# Side-chain replacements in a minibinder against a phage XkdN-like protein

The target was the phage XkdN-like protein from Clostridium.

Target sequence: MAIKIEDLLKNKGILDEKISEKTKELTIKSLKENGIGDGKIIIKSLDMDTIQSAIREAKGDMYKSSIIACYKGIIEPNLKDKKLHEGYGCKTNPHGIVNHFLDPSEVKAVSDEISALSGVGRDASEVIEEIKK

Starting binder: SFFGFVYNAIRYLVKNRKDRKAFREAEKRFLDALNRVKGLKSEDEQERVLQEPFKEFADLLDEEEKELARA

Co-folded model of the target and the binder:
Amino acid sequence: MAIKIEDLLKNKGILDEKISEKTKELTIKSLKENGIGDGKIIIKSLDMDTIQSAIREAKGDMYKSSIIACYKGIIEPNLKDKKLHEGYGCKTNPHGIVNHFLDPSEVKAVSDEISALSGVGRDASEVIEEIKK
Amino acid sequence: SFFGFVYNAIRYLVKNRKDRKAFREAEKRFLDALNRVKGLKSEDEQERVLQEPFKEFADLLDEEEKELARA
């Protein structure tokens, strides 16, 4: 039976959650081992406009694209804090804060998690074939 | 995968431009390069090989943005 208007209206809460911004907590082993907090960060999903902006801002550099994805996708700690940028001397290059606490392998791993959380890796066979008529 | 973000981003952005031949061809060049770097042991070497096709893709995004800004 096809979806009706009534189905959308009475399921608004579920549908709002389904399409909402997602967040996830990660534990970064090197940070935990060095006693920096408990090594935990919180990441969020990025929309398509933000993902393509990260690539454009990186001017086509693959690693810098991952850096910018981390900068935009990490919400805790707040990497946009200006006191943080001042403390690390990166006021003119705010994205540089990412390399001050994540090494290249961690940048790549965290950006992978951000893309996975954003649903960018799902193909049509994962979402459509399950509902074949 | 150690380039999962870049791979996922390219696939995602091309899906939303499937009527744009230039984007499909740039994706193909990136995926072909990805196959060629299988078996290389150095991530640095893999990244260097992948960087060129990725830059070509990024240039298409930049050209698209400039086109929209002029509209």
């Amino acid at each position: 039976m096809a979806i009706k208007i009534e189905d959308l209206l009475k399921n608004k809460g579920i549908l709002d959650e389904k399409i909402s911004e997602k967040t996830k907590e990660l534990t970064i082993k090197s940070l935990k081992e060095n006693g920096i907090g408990d090594g935990k960060i919180i990441i969020k999903s990025l929309d398509m406009d933000t993902i393509q902006s990260a690539i454009r801002e990186a001017k086509g550099d693959m690693y810098k694209s991952s850096i910018i994805a981390c900068y935009k996708g990490i919400i805790e700690p707040n990497l946009k804090d200006k006191k943080l940028h001042e403390g690390y001397g990166c006021k003119t290059n705010p994205h540089g804060i990412v390399n001050h606490f994540l090494d290249p392998s961690e940048v790549k791993a965290v950006s992978d998690e951000i893309s996975a959380l954003s649903g960018v890796g799902r193909d049509a066979s994962e979402v459509i074939e399950e509902i074949k008529k | 995968s150690f380039f999962g973000f870049v791979y996922n981003a390219i696939r995602y952005l091309v899906k939303n431009r499937k009527d744009r031949k230039a984007f499909r061809e740039a994706e193909k060049r990136f995926l072909d390069a990805l196959n060629r770097v299988k078996g290389l042991k150095s991530e640095d070497e893999q990244e260097r090989v992948l960087q060129e096709p990725f830059k070509e893709f990024a240039d298409l995004l930049d050209e698209e943005e400039k086109e929209l800004a002029r509209a």

All structures and binding effects described here were predicted by computation, and none was measured.

## 1. N8I

Predicted binding was unchanged by N8I, so the starting design remained the incumbent. In binder helix 1, Asn8 had hydrogen-bonded to target Ser115 and rested against Val120. Isoleucine only grazed target Met48 in a shifted pose, suggesting that the hydrogen bond was dispensable.

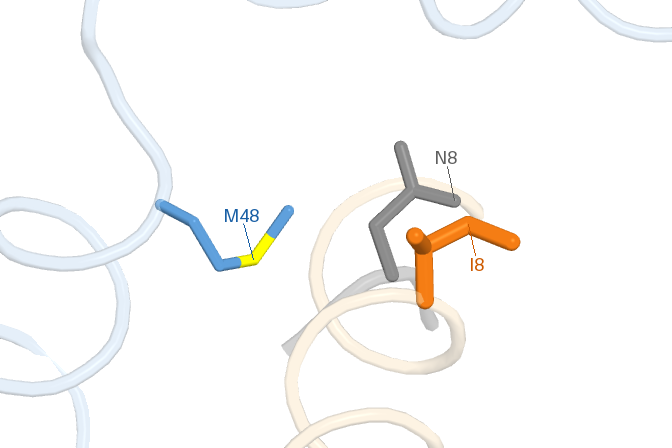
N8I near target Met48, with the old binder laid onto the new pose (old side chain gray, new orange, target blue). These views use one predicted model apiece and draw its polar contacts as dashes; only those that persist from model to model count as bonds in the text.

## 2. L13F + F54Q

The L13F + F54Q mutant ranked far lower. In binder helix 3, Phe54 had covered target Ile55, Gly60, Asp61, Met62 and Ser65. Glutamine added hydrogen bonds but relinquished Ile55 and Asp61, possibly a poor exchange for a buried ring. In helix 1, Phe13 traded target Met48 for Ile51 and may also have contributed.

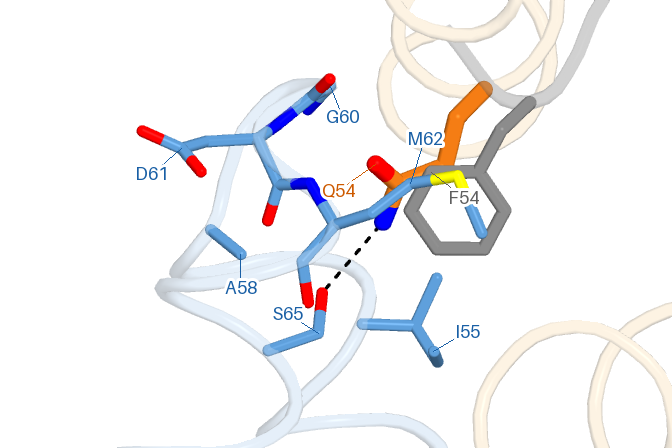
F54Q among target Ile55, Gly60, Asp61, Met62 and Ser65.

## 3. F54Y

F54Y was predicted to be neutral and was not retained. Tyrosine lost target Ile55 but still lay against Gly60, Asp61 and Met62, and it hydrogen-bonded to Ser65. The site apparently accepted a polar group on an aromatic ring.

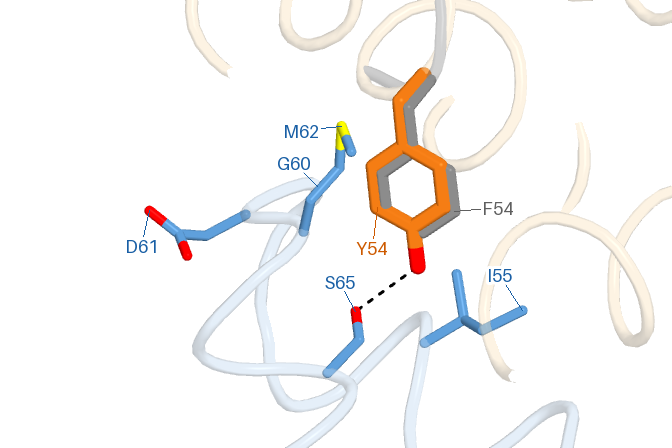
F54Y with target Ile55, Gly60, Asp61, Met62 and Ser65.

## 4. G4A + L40I

G4A + L40I left predicted binding, and the incumbent, unchanged. In binder helix 1, the Gly4 backbone hydrogen bond to target Asp112 gave way to alanine packing on the same residue. Binder loop position 40 made no lasting target contact in either form.

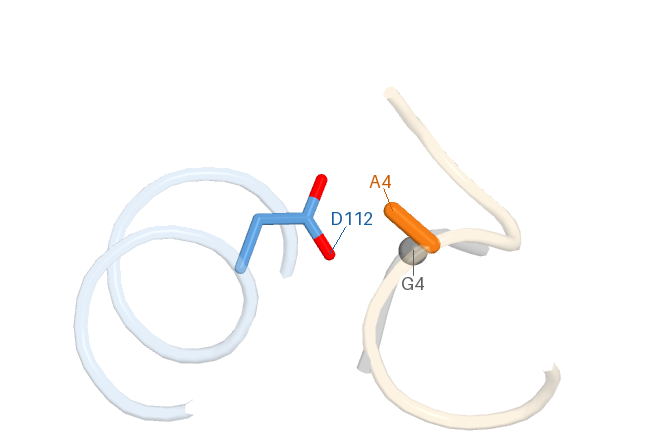
G4A beside target Asp112.

## 5. F5K + F54D

The calculation strongly disfavored F5K + F54D. In binder helix 1, Phe5 had nestled among target Ile51, Ser65, Ser66, Ala69, Ser111 and Ser115. The mutant could not be placed reliably, so its contacts were unknown. Burying charge is costly, which plausibly explained the penalty for replacing two interface rings with charged groups.

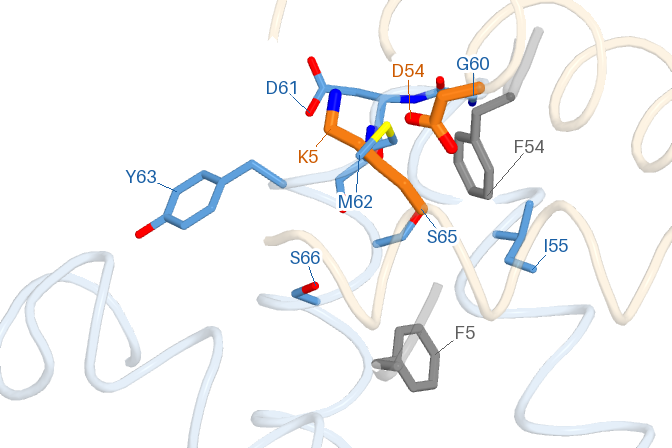
F5K + F54D laid onto the earlier pose, near target Ile55, Met62, Ser65 and Ser66.

## 6. E47V + L61W

Predicted binding was greatly reduced by E47V + L61W. In binder helix 3, Val47 forfeited the glutamate's salt bridge to target Lys108, while Trp61 met Gln52 and Ile55 where leucine had met Ile55 and Arg56. Helix 1 also lost contacts with target Met48 and Val120, perhaps because the bulky indole disturbed the fit.

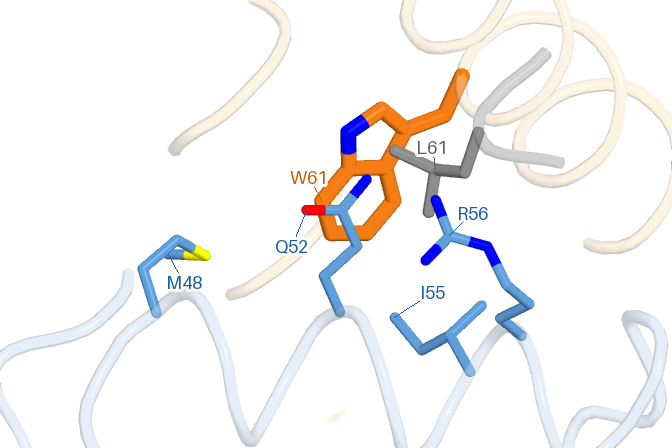
L61W with target Met48, Gln52, Ile55 and Arg56.

## 7. S1H + R17Y

S1H + R17Y was computed to be unfavorable. Binder loop residue Arg17 had hydrogen-bonded to target Gln52, which tyrosine merely brushed. Binder position 1 scarcely reached target Asp112 before or after, making the lost bond the likelier, though unproven, cause.

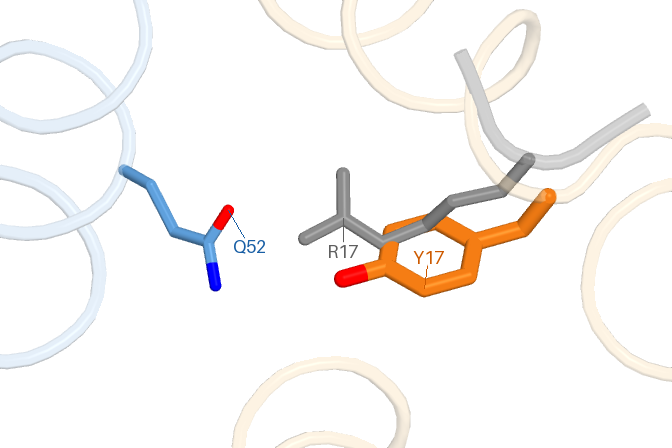
R17Y beside target Gln52.

## 8. V6I

V6I improved predicted binding, and this mutant became the incumbent. Both side chains leaned from binder helix 1 onto target Met62. Nearby, binder Phe2 gained target Ser66, while binder Phe5 left Ile51, Ser65 and Ala69 to pack against Asp112 and Ala116. The extra methylene may have acted by reseating its neighbors.

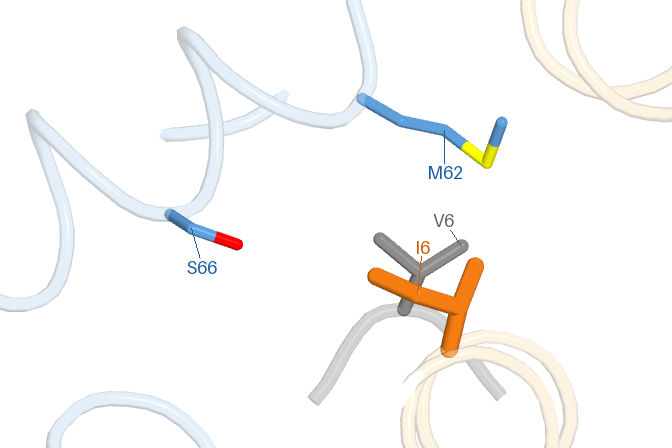
V6I with target Met62 and Ser66.

## 9. N8R

N8R was predicted to be strongly deleterious. Like Asn8 in the new incumbent, arginine touched target Gly121, but binder Tyr12 lost target Ile51. Length or charge may have mattered, although the contacts did not explain so large an effect.

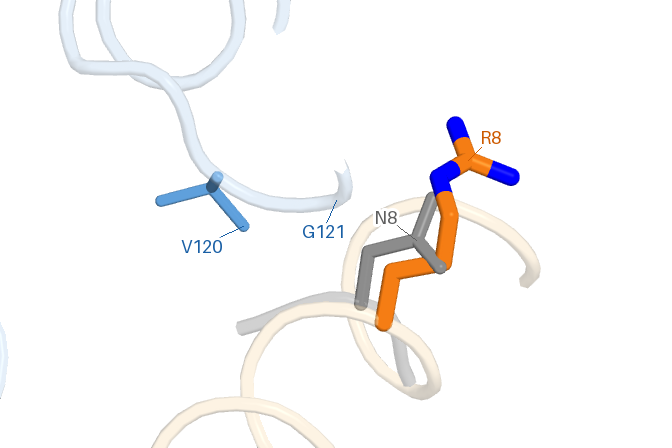
N8R near target Val120 and Gly121.

## 10. F5M + L13M

F5M + L13M ranked higher, and both replacements joined V6I in the incumbent. Binder Met5 engaged target Ile51, Ser115 and Val120 instead of Asp112 and Ala116, while Met13 kept target Gln52 and exchanged Met48 for Ile55. The pose shifted, bringing binder Phe2 onto target Ser65 and Ala69. Flexible nonpolar chains may have fitted the aliphatic surface better, but neither replacement was tested alone.

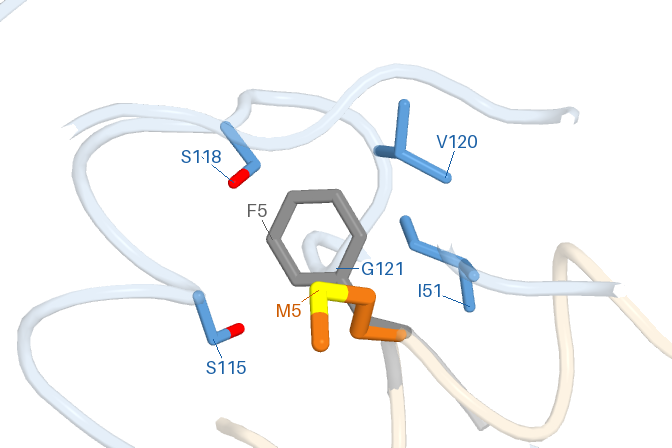
F5M near target Ile51, Ser115 and Val120, with the old binder laid onto the new pose.

## 11. G4D + F54K

G4D + F54K sharply reduced predicted binding. Binder Gly4 had only skimmed target Gly121, whereas Phe54 had filled the site between target Ile55, Met62 and Ser65. No dependable pose emerged. A charge in place of the ring was a plausible cause, though Asp4 could not be excluded.

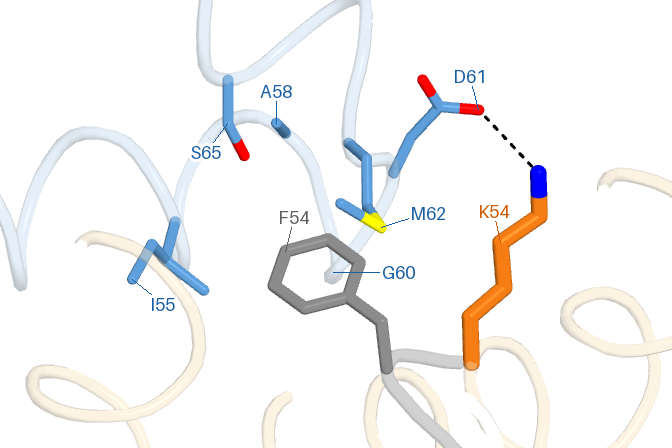
F54K with target Ile55, Ala58, Met62 and Ser65.

## 12. N35Q + A58Y

The N35Q + A58Y mutant ranked about level with the incumbent and was set aside. In binder helix 3, tyrosine lay against target Arg56, Lys59 and Gly60, a surface alanine had hardly reached, yet the added contact brought no evident benefit. Position 35, in helix 2, stayed off the interface.

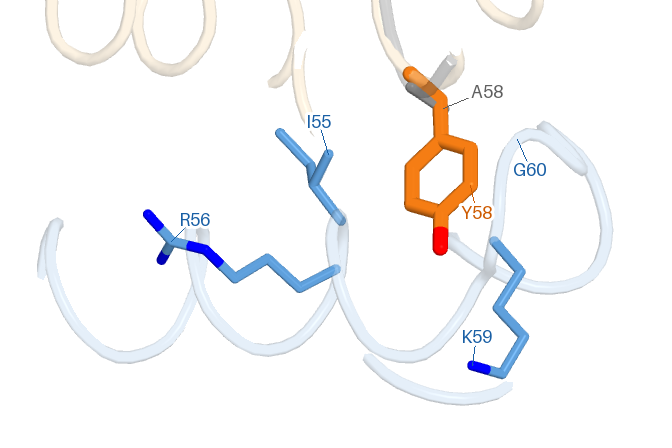
A58Y with target Ile55, Arg56, Lys59 and Gly60.

## 13. E43P

E43P was predicted to be neutral and was not kept. Glu43, in binder helix 3, had sat near the likewise negative target Asp112, whereas proline only grazed Lys108. Any repulsion relieved was presumably small or offset.

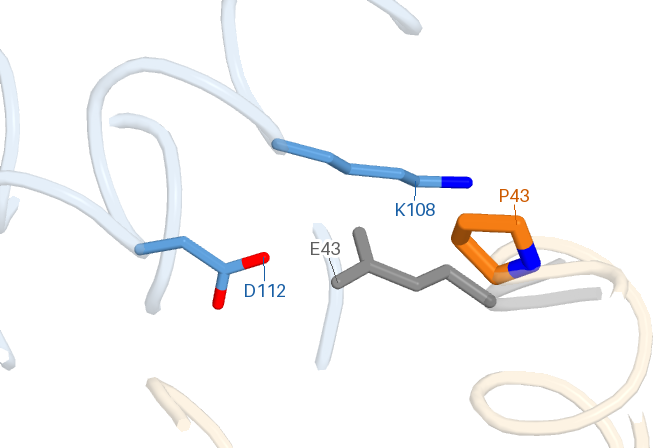
E43P near target Lys108 and Asp112.

## 14. F2Y + F54L

F2Y + F54L was computed to be highly unfavorable. In binder helix 1, Tyr2 gained hydrogen bonds to the backbone of target Ser65 and Ser66 but lost Ala69. Leu54 retained only target Gly60 and Met62 from the ring's broad footprint. Hydrophobicity alone may not have sufficed there, although the Tyr2 hydroxyl could also have been costly.

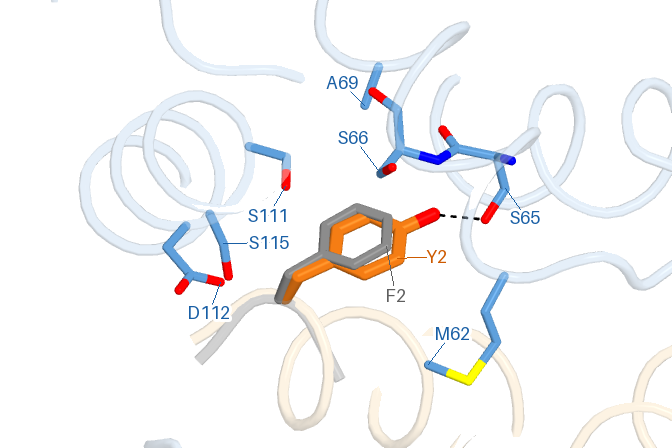
F2Y among target Met62, Ser65, Ser66, Ala69 and Asp112.

## 15. N8I

In the methionine-containing incumbent, N8I again left predicted binding unchanged and was not adopted. Binder Asn8 had hydrogen-bonded to the backbone of target Val120. Isoleucine instead rested on Val120 and Gly121, apparently an even trade.

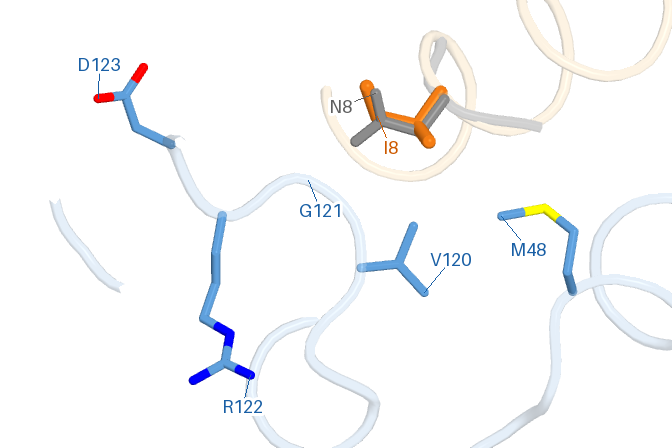
N8I with target Met48, Val120, Gly121 and Arg122.

## 16. N16E + E47V

The calculation was indifferent to N16E + E47V, and the incumbent stood. Binder position 16, in helix 1, had no stable target contact either way. Val47 kept target Met62 but gave up Tyr63 and the Lys108 salt bridge. This tolerance pointed to L61W as the liability in mutant 6, although the backgrounds differed.

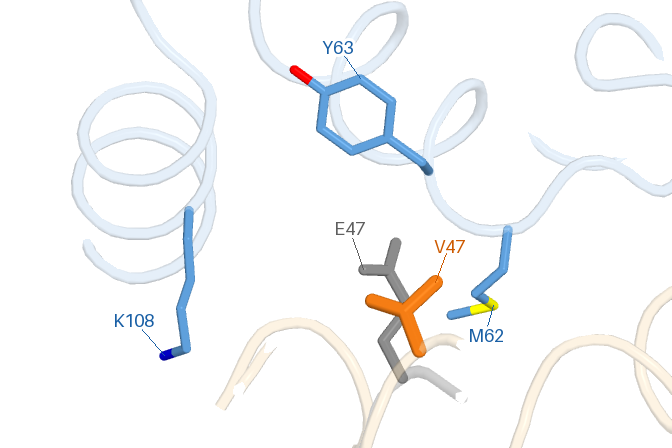
E47V with target Met62, Tyr63 and Lys108.

## 17. N35Q

N35Q alone was predicted to be neutral and was not retained. Neither amide at this position in binder helix 2 held a contact with the target, consistent with mutant 12.

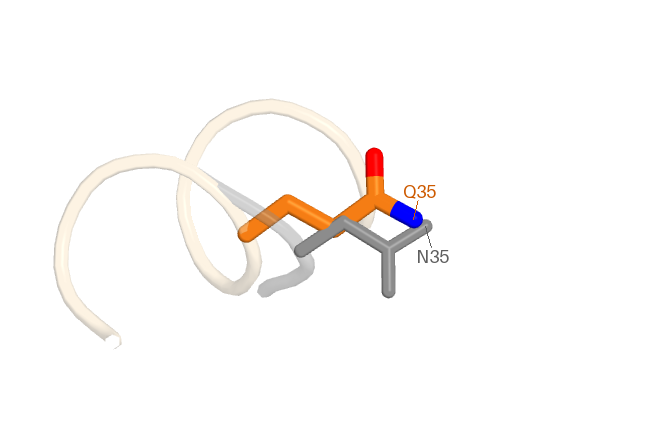
N35Q, with no target residue close enough to be drawn.

## What the predictions favored

The best design was mutant 10, which carried V6I + F5M + L13M. It ranked far higher than the start and had a confidently predicted interface.

Final binder: SFFGMIYNAIRYMVKNRKDRKAFREAEKRFLDALNRVKGLKSEDEQERVLQEPFKEFADLLDEEEKELARA

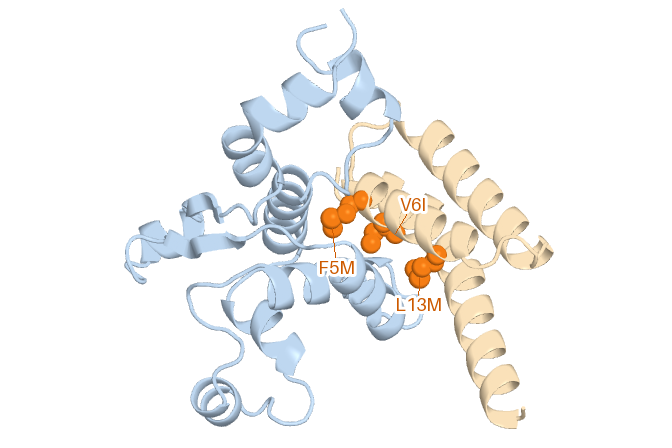
The final complex, with the target pale blue, the binder pale orange and the side chains changed by V6I + F5M + L13M as orange spheres.

The predictions favored a nonpolar face on binder helix 1. Phe2 lay against target Ser65, Ser66 and Ala69, while Met5, Ile6 and Met13 together covered target Ile51, Ile55 and Val120. Hydrogen bonds from the binder's N-terminal backbone to target Asp112 and Ser115 bordered this patch. In helix 3, the preference appeared to be for phenylalanine or tyrosine at position 54, beside target Met62.

Every mutant lacking that ring ranked far lower, although each carried a second replacement. The predictions also argued against arginine at binder position 8 and, less certainly, against charge at 5, tyrosine at 17 and tryptophan at 61. The replacements tried at 16, 35, 40, 43 and 58 offered no predicted gain.